# Fitting a nanobody to an acidic face of a cupin domain

How do you cover a protein surface where carboxylates sit right beside exposed leucine, methionine and proline side chains? Burying the hydrocarbon is favorable, but taking water away from the neighboring acids costs energy. That was the problem posed by this site on an (S)-ureidoglycine aminohydrolase cupin domain-containing protein from Pseudomonadota.

Target sequence: MSILTIVDFSAPAKESSEYMPKAEAVLAGDPLQMVHTHFASPCGQLAAGTWEGTCGQWAVNFTESEYCEILEGVSVIRDADGVAKTVRAGDRFLIPAGFKGTWEVVEPCRKVFVSVEFKG

Starting nanobody (VHH): EVQLVESGGGLVQPGGSLRLSCAASGFTISGYVMSWVRQAPGKGLEWIGRIWAFGSTAYNPSLKSLVTISRDNSKNTLYLQMNSLRAEDTATYYCARRSRRDKKLYYIWGQGTTVTVSS

This is the structural model for those sequences.
Amino acid sequence: MSILTIVDFSAPAKESSEYMPKAEAVLAGDPLQMVHTHFASPCGQLAAGTWEGTCGQWAVNFTESEYCEILEGVSVIRDADGVAKTVRAGDRFLIPAGFKGTWEVVEPCRKVFVSVEFKG
Amino acid sequence: EVQLVESGGGLVQPGGSLRLSCAASGFTISGYVMSWVRQAPGKGLEWIGRIWAFGSTAYNPSLKSLVTISRDNSKNTLYLQMNSLRAEDTATYYCARRSRRDKKLYYIWGQGTTVTVSS
């Protein structure tokens, strides 16, 4: 395969979409989200790009595993028992499929993500 | 006190261009999602577009080729550049801040500036 098949996140994204969490999942604020998709596999099992969010808090239920690298801002991830993880610029982590809790954007936040959902 | 004041409206000939301004006070515009909306006489509100905290923009697809949203953070001012204006672009143009009070989403609006496109 050619070097041109390598997806460069500094290039323009393939597609950009705004969205909100479902109304029943919004706990606080105005968690409007923007996704810049740089790659989506034909089978739908792999997606990658960048994400940004406005201040707010919403319930999350990850059916996929997601690698995250925070580029700017501050978020707090909490599990079902309320135990918190604060993430900031430079932090890198993976959220495994099955994780349930909340995501709170404390300062407008931007991240790189790679999301994988395996079909058994 | 949060205030938004639009300016730059007026009479413009078809095919012309115009840049509207929205001066913000009482808050820093780069910390919020800011929007432009218009209302033509006798019509409902029409969303034009918005600018995000990190500078990403999103536009109404029907207007995307005609408008550009920008800001100058040092002047705390939001801009709407409009090109190739037509009679149907005659409207009152508002800027708005996406806001929250008591867990309710709402928008803070300016008073608007009127653009009339007529020969």

All structures and effects on binding here are a model's predictions, presumably reasonable but not measured. Each trial mutated the best design so far, called the template. Numbering is sequential along each chain and follows no antibody scheme.

## CDR2 and its flanking loops

Trial 1 made T57S in the binder's CDR2, where the threonine had no consistent contact with the target. Predicted binding was essentially preserved, and the starting design remained the template. Serine found no partner either, so the missing methyl group probably had little to do at the interface.

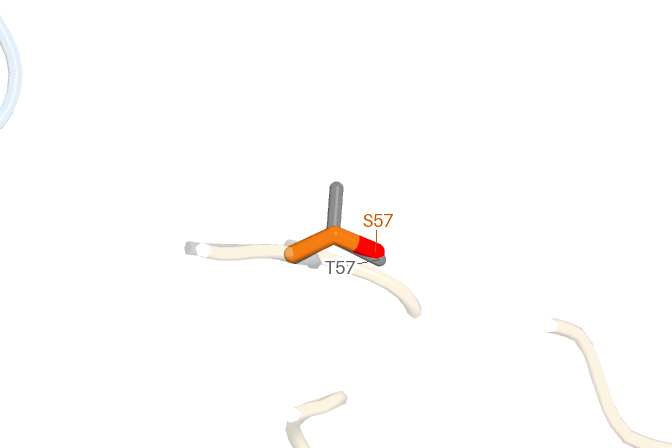
T57S, with the old side chain gray and the new one orange; target residues, blue in other close-ups, are too distant to appear. Only one of the repeated predictions is pictured each time, with dashes for its possible hydrogen bonds; some don't hold up in repeat predictions, and the text doesn't count them.

Trial 2, F54H, changed a CDR2 ring that lay against target E52, E72, P108, C109 and R110. Against the template, the variant was predicted to be far weaker, and the model could not place it reliably. Even charged side chains offer hydrocarbon along their stems, and the smaller, more polar histidine may have covered that surface poorly.

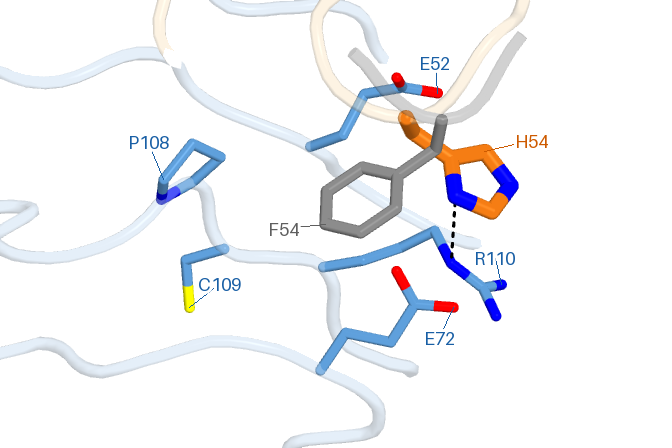
F54H beside target E52, E72, P108, C109 and R110.

Trial 3 was V33Q+R98V. The CDR1 valine only grazed target T54, while the CDR3 arginine formed a salt bridge with target D30 and leaned on L32. Relative to the template, the pair made a much poorer predicted binder, with no dependable bound structure. Losing the salt bridge was a plausible cause, but the two mutations could not be separated here.

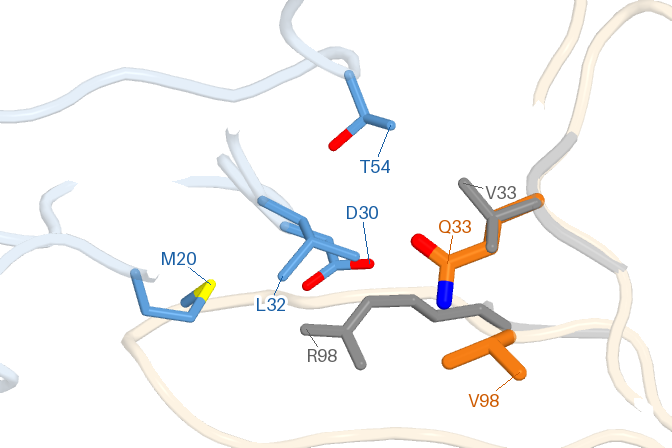
V33Q+R98V laid onto the earlier design's pose, with target M20, D30, L32 and T54.

Trial 4 combined W52F+A58N in CDR2. The tryptophan hydrogen-bonded to target E18 and lay across E18, L32, Q33, M34 and E52, whereas the alanine hardly reached E18. Following these mutations, the nanobody was predicted to bind more tightly, and it became the template.

Binder F52 kept most of the packing, N58 packed against and hydrogen-bonded to target E18, and binder S56 gained contact with target M34. The tryptophan's two jobs seemed to have been divided between a ring and an amide, though this trial could not credit either alone.

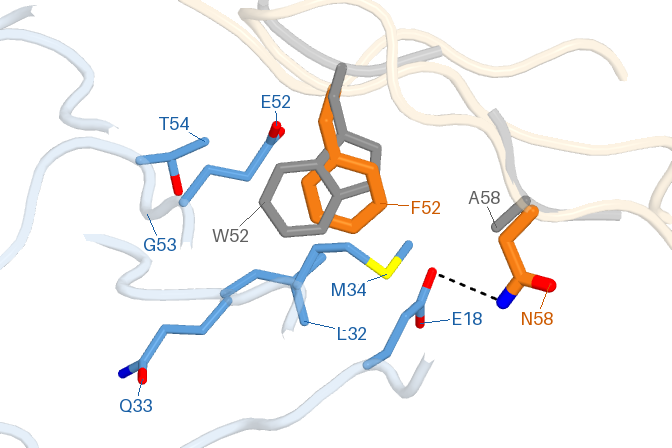
W52F+A58N with target E18, L32, Q33, M34 and E52.

Trial 5, S56K, replaced a CDR2 serine that touched target M34 and hydrogen-bonded to H36 and E52. Modelled binding was severely impaired, and no convincing complex emerged. A lysine near a glutamate looks attractive on paper, but its long, flexible chain probably could not reproduce the hydroxyl's close hydrogen bonds.

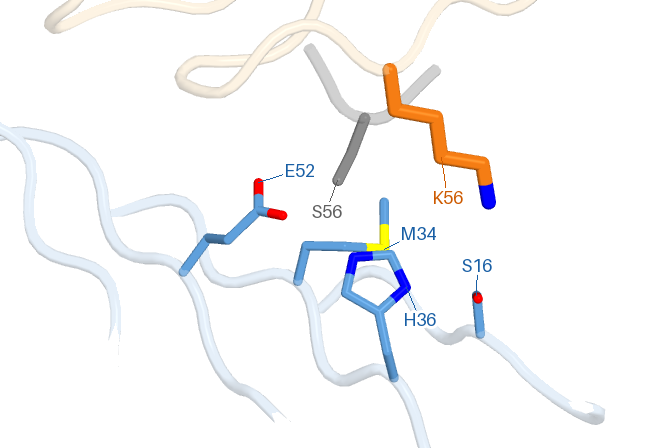
S56K near target S16, M34, H36 and E52.

Trial 6, F52N+A53M, changed both the ring lying on target E18, L32, M34 and E52 and the adjacent alanine resting on target P108. Compared with the template, predicted binding was far weaker, and the binding geometry was uncertain. Asparagine may have left the hydrophobic patch uncovered, methionine may have crowded the proline, or both.

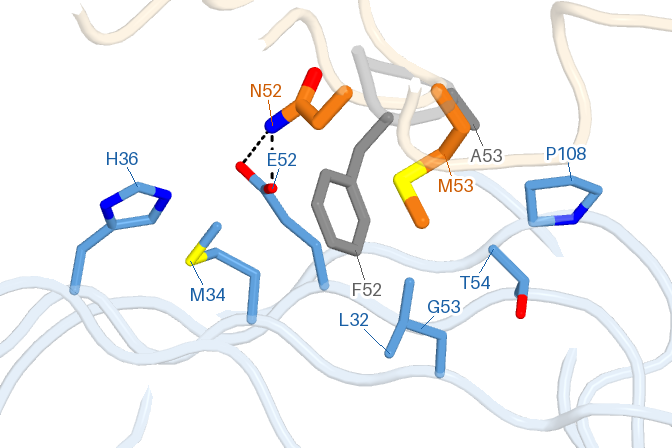
F52N+A53M with target L32, M34, E52 and P108.

Trial 7 tried S56N at the serine bridging target H36 and E52. This made the nanobody a much poorer predicted binder than the template, with no trustworthy contacts to inspect. An ability to hydrogen-bond was apparently not enough, perhaps because an amide places its donor and acceptor differently from a hydroxyl.

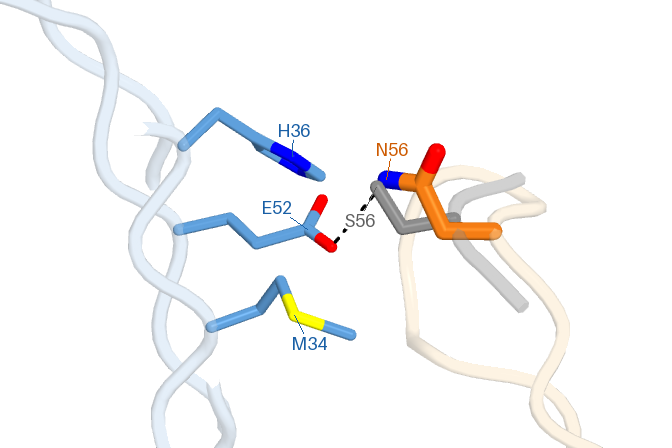
S56N beside target M34, H36 and E52.

## CDR3 and the CDR1 rim

Trial 8, R98I, replaced only the arginine that contacted target D30 and L32 and paired with the aspartate's charge. Afterward, the nanobody was expected to bind far less tightly, and its placement became unreliable. Isoleucine could in principle pack against leucine but offers a carboxylate nothing. Together with trial 3, this suggested that arginine's charge, its reach or both mattered.

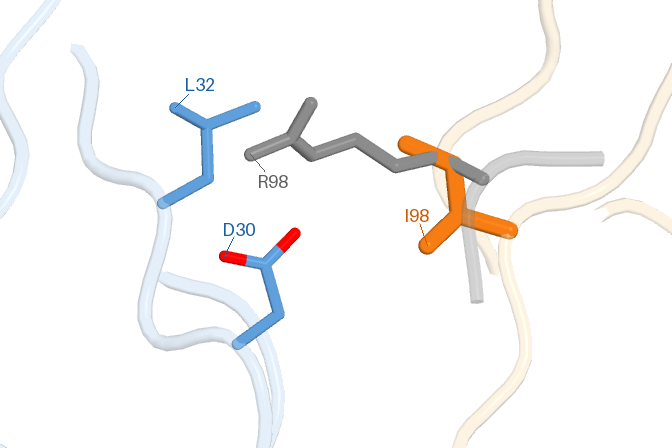
R98I with target D30 and L32.

Trial 9 was F52W+Y106R. The phenylalanine covered target E18, L32, M34 and E52, while the CDR3 tyrosine had no lasting target contact. Predicted binding was badly impaired, without a well-defined complex. Since the starting design had accommodated tryptophan, suspicion fell partly on Y106R, perhaps acting through loop shape, but the contacts did not settle it.

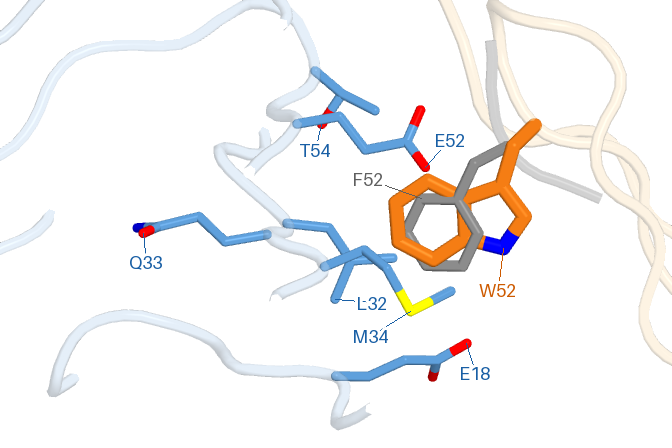
F52W among target E18, L32, Q33, M34, E52 and T54.

Trial 10 made G31R in CDR1, where the glycine just brushed target P108. Against the template, this variant was predicted to be stronger, and it was carried forward. The arginine lay on P108 and formed a salt bridge with target E107, probably extending the interface with both its hydrocarbon stem and its charged tip.

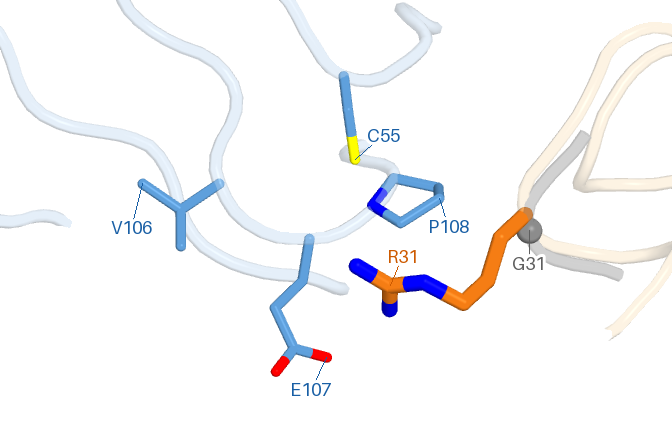
G31R near target C55, V106, E107 and P108.

## CDR2 against the target's strands

Trial 11 combined F54L+S56Q. The phenylalanine occupied the patch around target P108, with a backbone hydrogen bond to target E52, and the serine engaged target M34, H36 and E52. Relative to the template, the result was a poorer predicted binder.

Leucine kept the same partners as the ring, but glutamine retained only the H36 hydrogen bond. Binder N58 gained contact with target M34, while binder R31 came off P108. The lost serine interactions offered one explanation, although leucine's smaller surface could also have contributed.

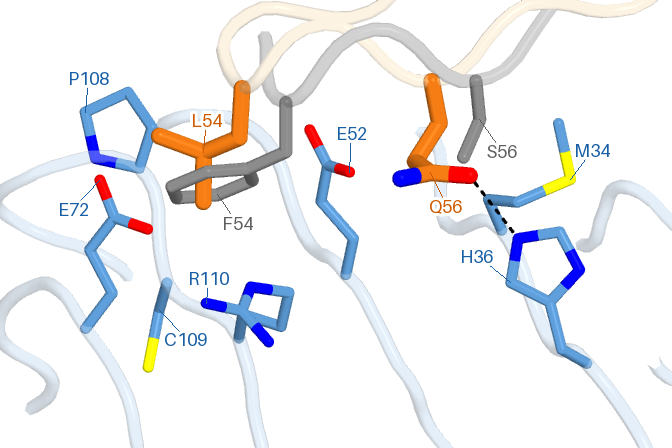
F54L+S56Q with target M34, H36, E52, E72, P108, C109 and R110.

Trial 12, R50G, removed a CDR2 side chain that lay against target E18 and formed a salt bridge with it. Following this mutation, the nanobody was predicted to bind less tightly. Glycine made no stable contact, and binder N58 also lost its packing on E18. A new hydrogen bond from binder R31 to the backbone of target V106 apparently did not make up for the missing charge pair.

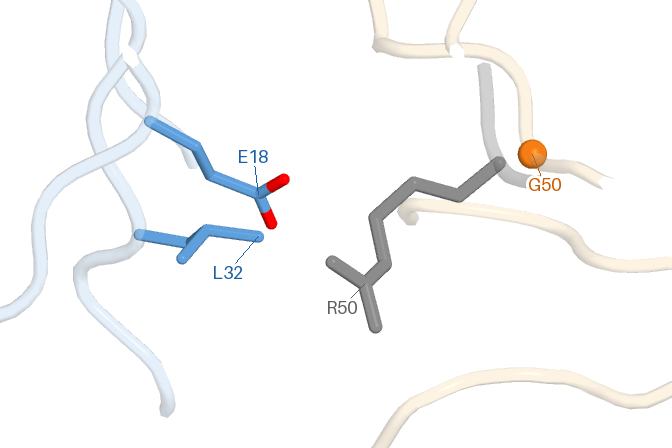
R50G beside target E18 and L32.

Trial 13, S56Y, returned to the serine that touched target M34 and hydrogen-bonded to H36 and E52. Computed binding was roughly preserved, and the template kept its serine.

Tyrosine packed against target S16, M34 and H36 without those hydrogen bonds. Binder R50 and F52 lost packing on target E18, and binder F54 lost its backbone hydrogen bond to target E52. The ring's broad contact may have repaid these losses in a way that lysine and the amides could not. Size alone therefore did not explain this position.

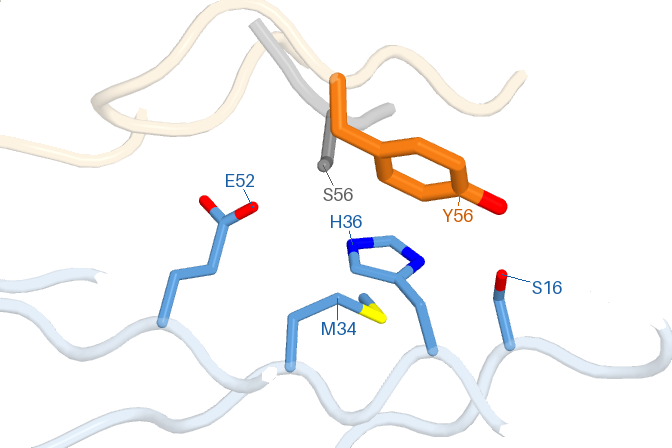
S56Y with target S16, M34, H36 and E52.

Trial 14 made F52V, where the ring rested on target E18, L32, Q33 and M34. Compared with the template, modelled binding was far weaker, with no reliable docking arrangement. Valine is hydrophobic but probably too short to span this patch, which also fitted the outcome of the asparagine-containing variant in trial 6.

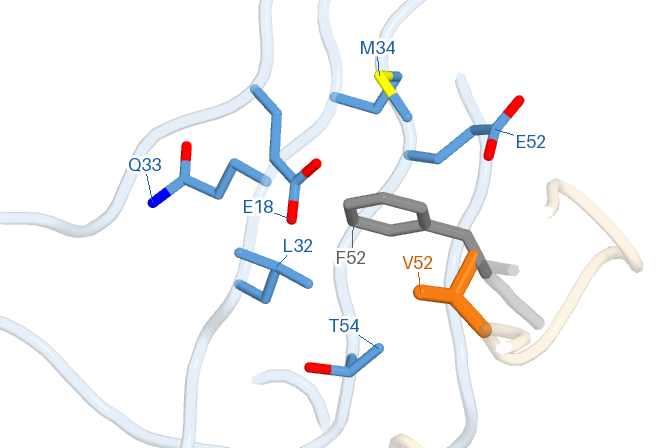
F52V among target E18, L32, Q33, M34, E52 and T54.

Trial 15 tested F52W alone, over the same patch. It made the nanobody a poorer predicted binder than the template. Tryptophan kept the ring's partners and also reached target E52, while binder R31 gained a hydrogen bond to the target V106 backbone. However, binder V33 lost packing on target L32, binder R50 lost packing on target E18, and binder F54 lost its backbone hydrogen bond.

The larger ring seemed to unsettle its neighbors. The loss was milder than in trial 9, suggesting that Y106R had added to the damage there, although the templates differed.

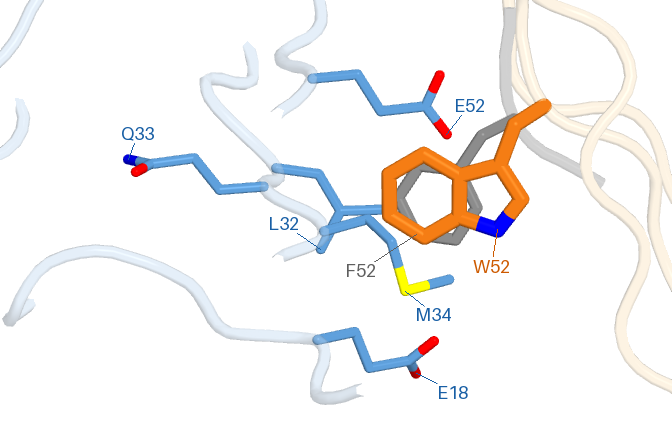
F52W with target E18, L32, Q33, M34 and E52.

## Along CDR1

Trial 16, I29F, changed a CDR1 residue with no persistent target contact. Following this mutation, the nanobody was predicted to bind far more tightly, and it became the template.

Phenylalanine made no steady contact either. Binder R31 exchanged its salt bridge with target E107 for a hydrogen bond to the V106 backbone, and binder S56 gained a backbone hydrogen bond with target E52. Binder N58 and R98 lost packing on target E18 and D30, respectively. These shifts did not readily explain so large a gain. One possibility was that the ring filled space within the nanobody and steadied its loops.

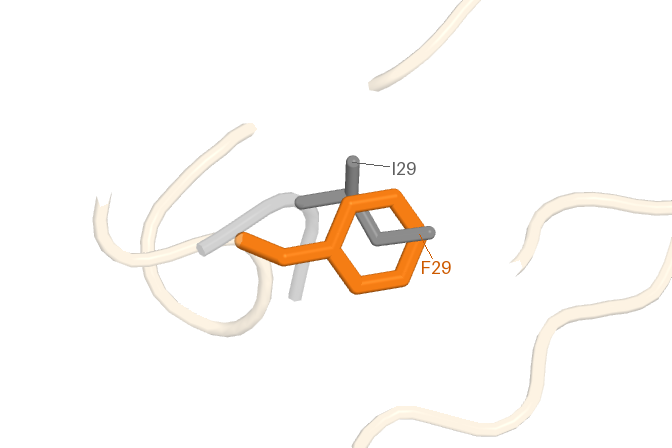
I29F, with no target residue near enough to be drawn.

Trial 17, V33S, replaced a valine that by then sat against target L32 and T54. Predicted binding was impaired. Serine only skimmed those residues, and binder S56 lost its backbone hydrogen bond with target E52. Binder R31 regained its salt bridge, and binder R50 and R98 gained packing on target L32 and D30, respectively, but this apparently did not replace the valine's nonpolar fit.

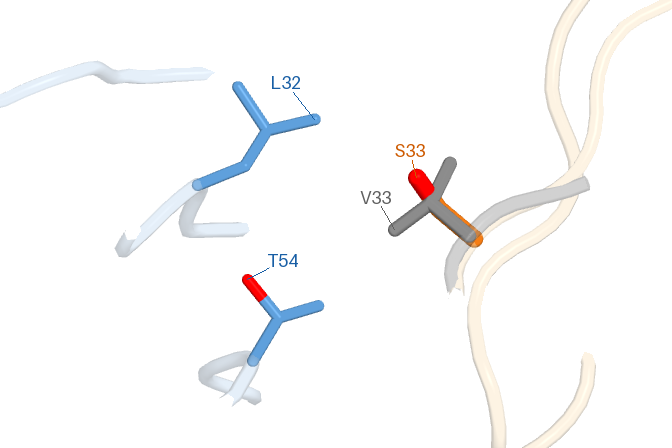
V33S beside target L32 and T54.

## The whole interface

The best design was that of trial 16, carrying I29F+G31R+W52F+A58N. It was predicted to bind far better than the start, with a confidently modelled interface.

Its sequence: EVQLVESGGGLVQPGGSLRLSCAASGFTFSRYVMSWVRQAPGKGLEWIGRIFAFGSTNYNPSLKSLVTISRDNSKNTLYLQMNSLRAEDTATYYCARRSRRDKKLYYIWGQGTTVTVSS

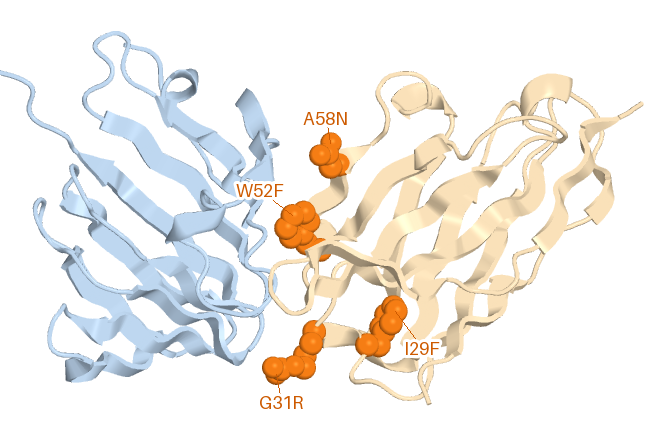
The final complex, with the target pale blue, the binder pale orange and side chains that differ from the start as orange spheres.

The predictions favored an aromatic center in CDR2, with binder F52 over target L32 and M34, and binder F54 against the patch around target P108. Small nonpolar residues, binder V33 and A53, filled in alongside. Binder position 56 suited either a hydrogen-bonding serine or a broadly packing tyrosine, and position 29 favored phenylalanine despite making no steady contact.

Around that center, the favored design gave the target's acids partners: binder R50 and N58 for target E18, and binder R98 and the unvaried R100 for target D30. Binder R31 covered the rim from target V106 to P108.

On the binder, the predictions argued against shrinking or enlarging F52, putting histidine at 54, using lysine or asparagine at 56, swapping V33 for serine, or giving up the arginines at 50 and 98.